We start with an 85-residue helical minibinder, which lays its second and third helices against a bacterial thioredoxin domain-containing protein. Every structure we look at, and every effect on binding, is computed rather than measured.

Here is the target: MKKLSIVTLIVVAFLSCNSKEPTTFSQEALNDTFISLAGKKTTLQSILNKHKGKTIVVDIWASWCKDCIGGMPKVKALQAKHPEAAYVFLSLDRGEDAWKRGIKKYEVKGDHYYMPNAKDCKFADFVNISWIPRYMVINKAGEIVVFNVIEADDEKLLEAVKN

And here is the starting design: MEEMIREIKRLIRLAKQYDTEEAKQLVKMLKRALKRVKRLKRDVDEGGDADEEEIEDYLLELRFLQGFFVDITKRVMEMRRRAAQ

On the binder's helix 3, Leu60, Glu61, Phe64 and Phe68 lie across target loops bearing Trp64 and Trp131, while Asp71 hydrogen-bonds to the target's Ser130. Earlier on that helix, Glu53, Glu56 and Asp57 form salt bridges with the target's Arg94. From helix 2, Met29 rests on the target's Trp131, and Arg32 and Arg36 pair with its Asp67. Each round makes one change to the binder, starting from the current lead, our best design so far.

The first round changes phenylalanine 68 to arginine. The phenylalanine lies against the target's Ser130 and Trp131. With arginine introduced, predicted affinity falls. Arg68 keeps both neighbours and adds a hydrogen bond to the Ser130 backbone, but the binder shifts, and its Glu53 and Asp57 lose their salt bridges to the target's Arg94. The new bond probably cannot repay those losses.

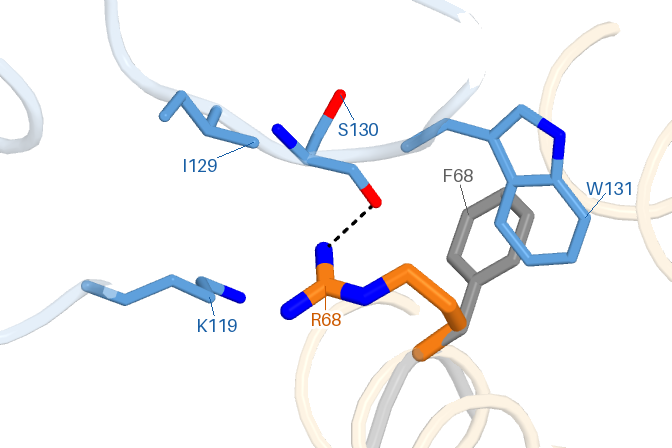
Phenylalanine 68 to arginine beside the target's Ser130 and Trp131, with the old side chain gray, the new one orange and target residues blue. Dashes in these pictures mark polar contacts in a single prediction; the discussion ignores those that don't recur across predictions.

Next is phenylalanine 64 to arginine. This ring sits mid-interface, touching the target's Trp64, Leu92, Lys119, Ser130, Trp131 and Ile132. The change seems to hurt predicted binding badly. No reliable pose emerges, so we have no new contacts to read, but burying a charge among largely nonpolar side chains is a likely cause.

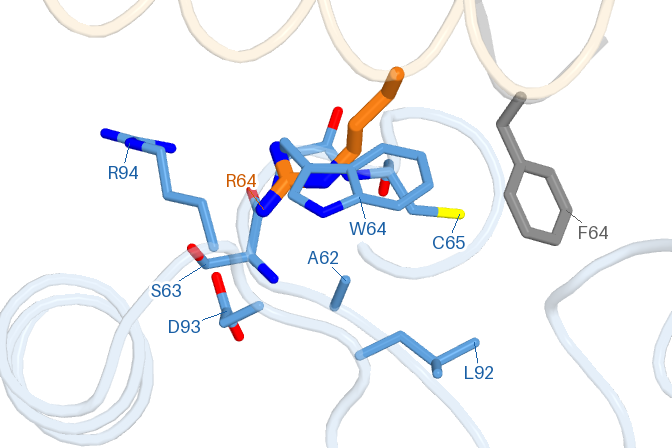
Phenylalanine 64 to arginine, with the target's Trp64, Leu92 and Arg94 among the residues drawn.

Now we take glutamate 22 to tyrosine, at a helix 2 position that makes no lasting contact with the target. With tyrosine in place, the binder is predicted to outbind the current lead, and we carry it forward. Tyr22 has no stable contact either, although the binder's Arg32 now leans on the target's Trp131. The effect may be indirect; the contacts do not settle why.

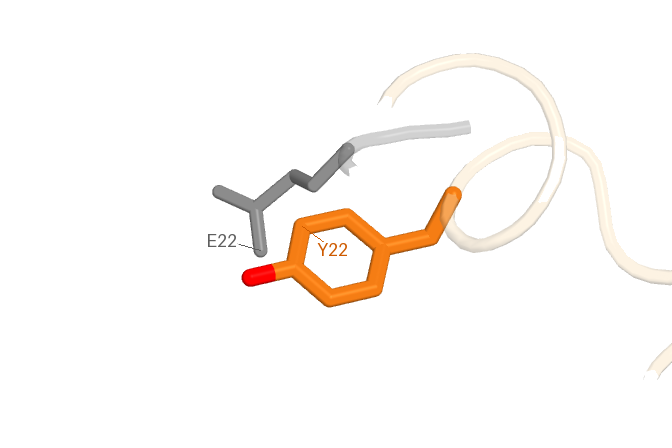
Glutamate 22 to tyrosine, with no target residue near enough to draw.

Back on helix 3, we change glutamate 61 to tryptophan. The glutamate rests against the target's Trp64. This variant gives a large loss in predicted affinity, and no dependable pose. Perhaps the space beside that ring suits a slim, flexible side chain and cannot take a bulky, rigid one.

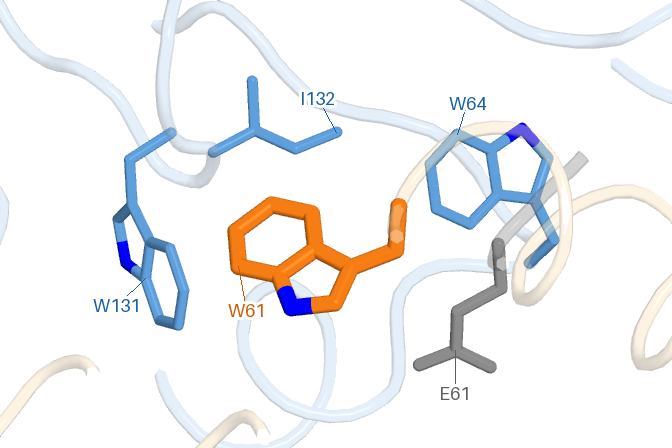
Glutamate 61 to tryptophan, with the target's Trp64, Trp131 and Ile132.

Then comes alanine 33 to isoleucine, on helix 2. In the current lead, the alanine's methyl group touches the target's Trp131. My reading of the prediction is that this weakens binding greatly. The binder moves, and Ile33 finds no lasting partner. The binder's Arg32 leaves the target's Trp131, Ile150 and Glu151, pairing with Asp67 instead. I infer that the larger side chain keeps the helix from sitting close to the tryptophan.

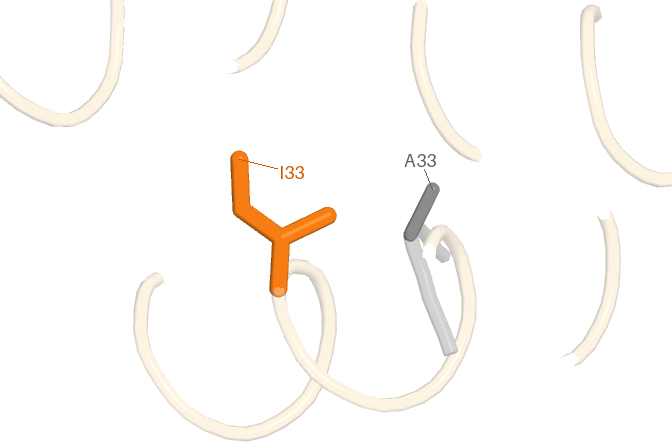
Alanine 33 to isoleucine, with no target residue within drawing range.

The next round changes aspartate 57 to glutamate. The aspartate touches the target's Trp64 and forms a salt bridge with its Arg94. Predicted binding afterwards is worse than that of the current lead. Glu57 keeps both interactions, so the contacts leave the drop unexplained. Possibly the extra methylene makes the same charge harder to position.

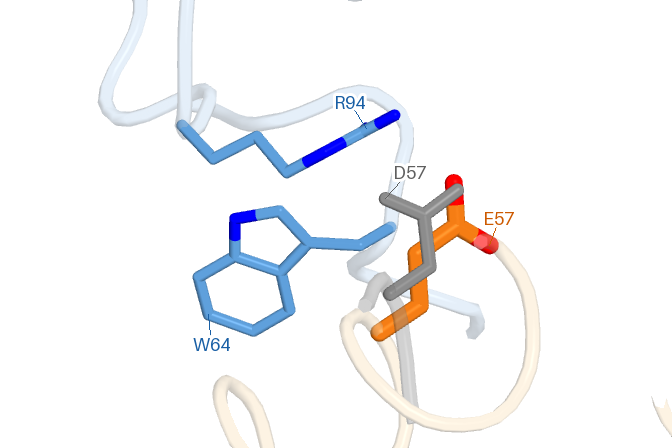
Aspartate 57 to glutamate, between the target's Trp64 and Arg94.

We turn to methionine 29 to leucine, where the methionine lies on the target's Trp131. Once leucine is introduced, computed affinity drops. Leu29 still touches the ring, so no missing contact accounts for it. An unbranched, flexible methionine may simply mould itself better to that surface.

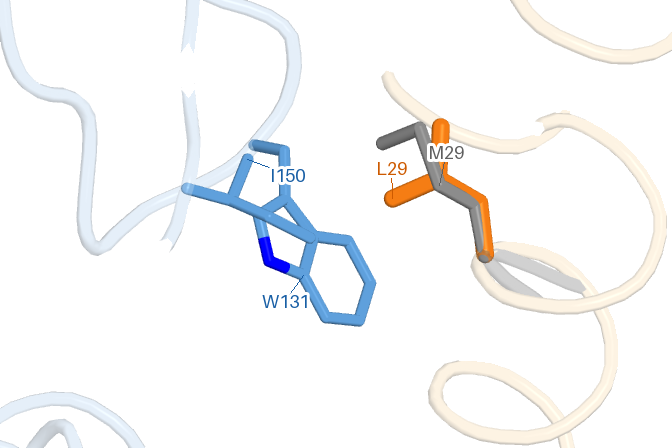
Methionine 29 to leucine, near the target's Trp131 and Ile150.

Now consider glutamate 56 to tyrosine. The glutamate is one of the acids paired with the target's Arg94. In the prediction, this change seems to hurt binding. Tyr56 lies against the arginine, but the salt bridge is gone. Aromatic rings can make good partners for arginine, yet here the negative charge is apparently worth more.

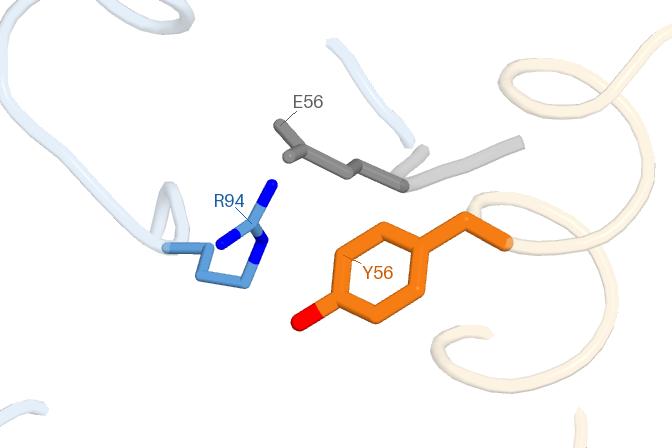
Glutamate 56 to tyrosine, next to the target's Arg94.

On helix 2, we try aspartate 43 to glutamate. In the current lead, the aspartate forms a salt bridge with the target's Lys66. With glutamate in place, the binder appears to match the lead in predicted binding, and we keep aspartate. Glu43 only grazes the lysine, while a salt bridge appears between the binder's Lys28 and the target's Asp154. Either the two effects offset each other, or neither pair matters much.

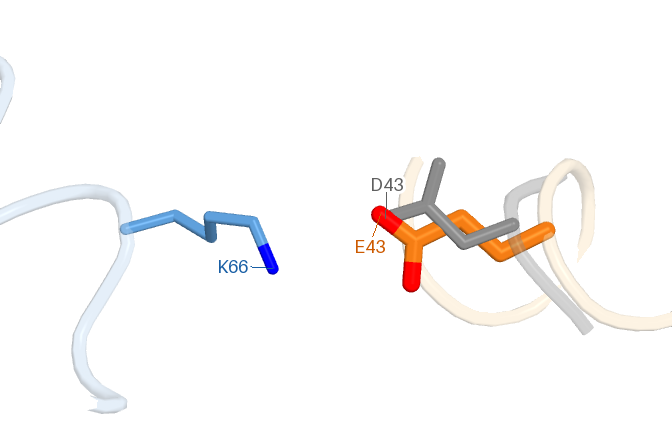
Aspartate 43 to glutamate, with the target's Lys66.

We return to the methyl group touching the target's Trp131, and change alanine 33 to leucine. The result is a steep loss of predicted affinity. As with isoleucine, the binder shifts and the new side chain holds no contact. The binder's Arg32 again gives up the target's Ile150 and Glu151 for Asp67. Two differently branched residues behave alike, which suggests that size is the problem.

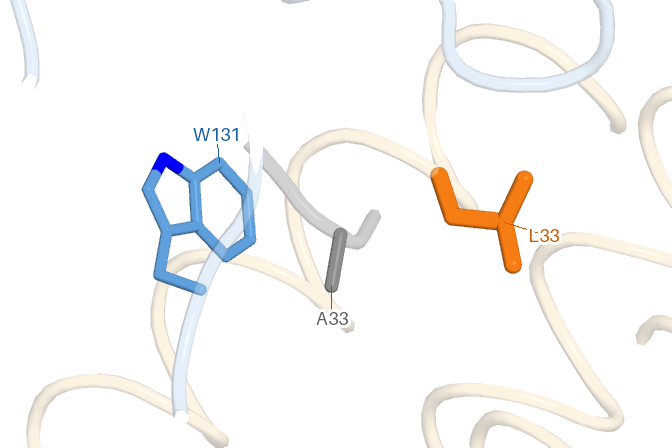
Alanine 33 to leucine, shown with the target's Trp131.

Next we take methionine 29 to phenylalanine, again replacing the flexible chain on the target's Trp131. Going by the prediction, I would say this weakens binding. Phe29 touches both Trp131 and Ile150 of the target, but the binder settles in a different position. Leucine and phenylalanine are both hydrophobic, so shape and flexibility probably count here as well.

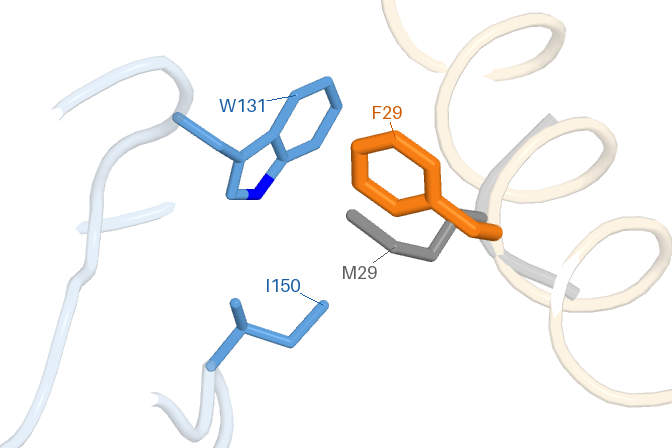
Methionine 29 to phenylalanine, beside the target's Trp131 and Ile150.

Another round changes glutamate 61 to proline, at the position resting on the target's Trp64. Modelled binding is far worse than that of the current lead, and no trustworthy pose is found. Proline lacks the backbone hydrogen that a helix needs, so it may distort helix 3. Since tryptophan fares badly too, losing the glutamate itself could also contribute.

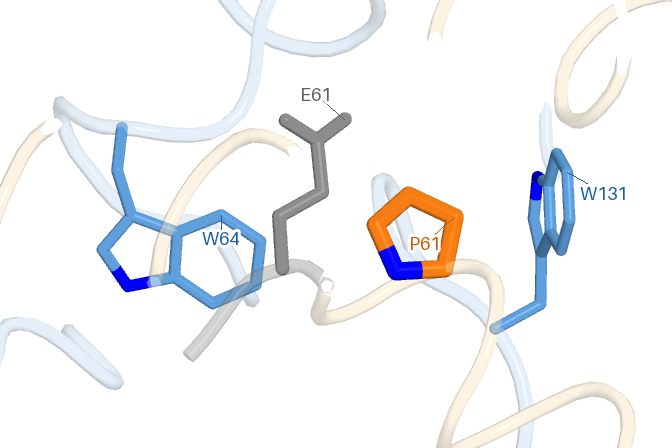
Glutamate 61 to proline, with the target's Trp64 and Trp131.

Now we change alanine 33 to glycine, removing the methyl group that meets the target's Trp131. Predicted affinity rises, and this becomes the current lead, with Tyr22 retained. Gly33 only brushes the tryptophan. Glycine usually costs a helix some stability, but here it probably makes room for the ring. That fits the whole series: glycine beats alanine, and alanine far outdoes leucine and isoleucine.

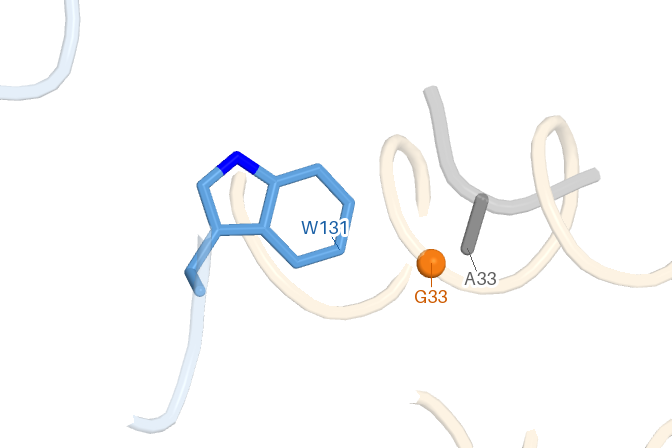
Alanine 33 to glycine, facing the target's Trp131.

On this new background, we revisit aspartate 57 to glutamate. The aspartate still touches the target's Trp64 and pairs with its Arg94. Once more, the change seems to harm predicted binding. This time Glu57 keeps the tryptophan but loses the salt bridge, and the binder's Glu53 no longer lies against Arg94. Both attempts suggest that the shorter acid fits this spot better.

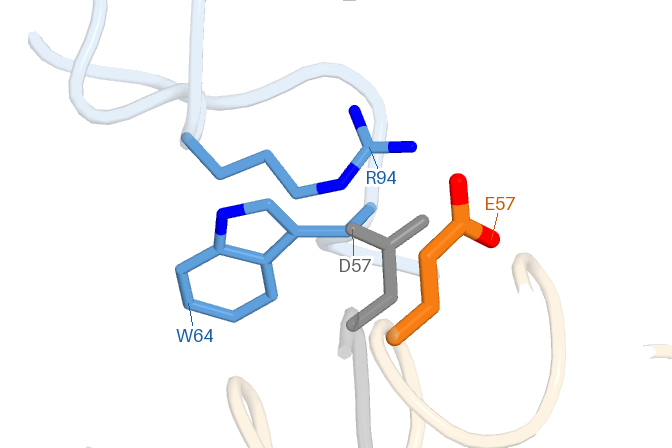
Aspartate 57 to glutamate in the Gly33 design, with the target's Trp64 and Arg94.

We also try phenylalanine 68 to tryptophan. In the current lead, the phenylalanine touches the target's Trp131. With tryptophan there, the binder is predicted to be about level with the lead, so phenylalanine stays. Trp68 touches the target's Ser130 as well as Trp131. Set beside the arginine result, this suggests that an aromatic ring suits the position and extra size adds little.

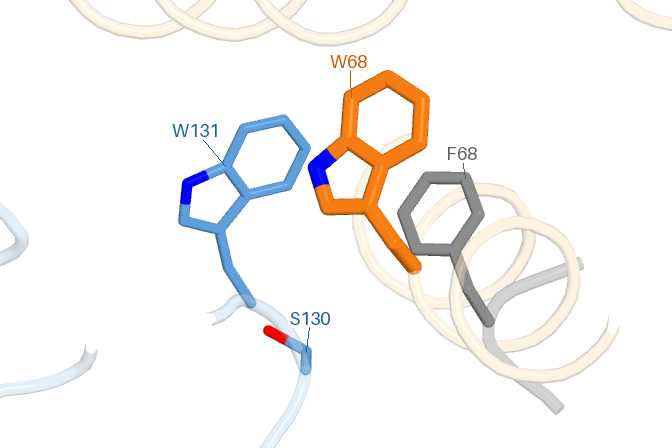
Phenylalanine 68 to tryptophan, against the target's Ser130 and Trp131.

The best design overall therefore carries two changes, glutamate 22 to tyrosine and alanine 33 to glycine. It has a confidently modelled interface and is predicted to bind far better than the start.

Here is its sequence: MEEMIREIKRLIRLAKQYDTEYAKQLVKMLKRGLKRVKRLKRDVDEGGDADEEEIEDYLLELRFLQGFFVDITKRVMEMRRRAAQ

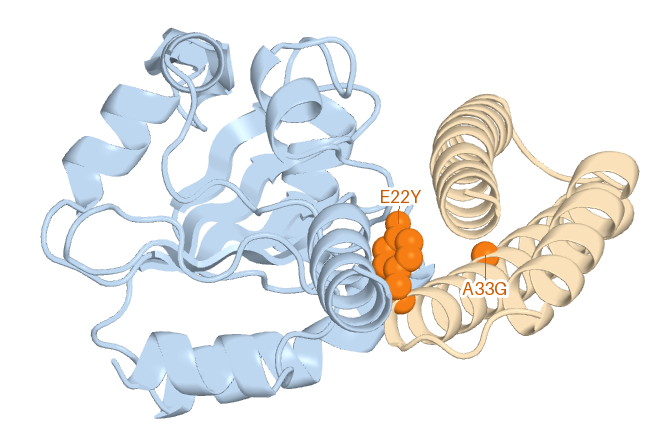
The whole final complex, with the target pale blue, the binder pale orange and the changed positions, 22 and 33, as orange spheres.

So what does this target want? The predictions favor a close fit around its two tryptophans, Trp64 and Trp131. On the binder, that means phenylalanine at 64 in the centre, an aromatic ring at 68, flexible methionine at 29 and as little side chain as possible at 33. They also favor glutamate at 61, and tyrosine over glutamate at 22, though that position makes no steady contact.

Around this core, the predictions favor acids facing the target's Arg94, with glutamate at binder position 56 and the shorter aspartate at 57. Position 43 takes either acid. The binder's Glu53, Leu60 and Asp71 also contribute contacts, as do Arg32 with the target's Glu151 and Arg36 and Arg39 with its Asp67, though none of these is varied here. What the predictions disfavor is arginine at binder positions 64 or 68, bulk at 33, leucine or phenylalanine at 29, tryptophan or proline at 61, and trading the charge at 56 for a ring.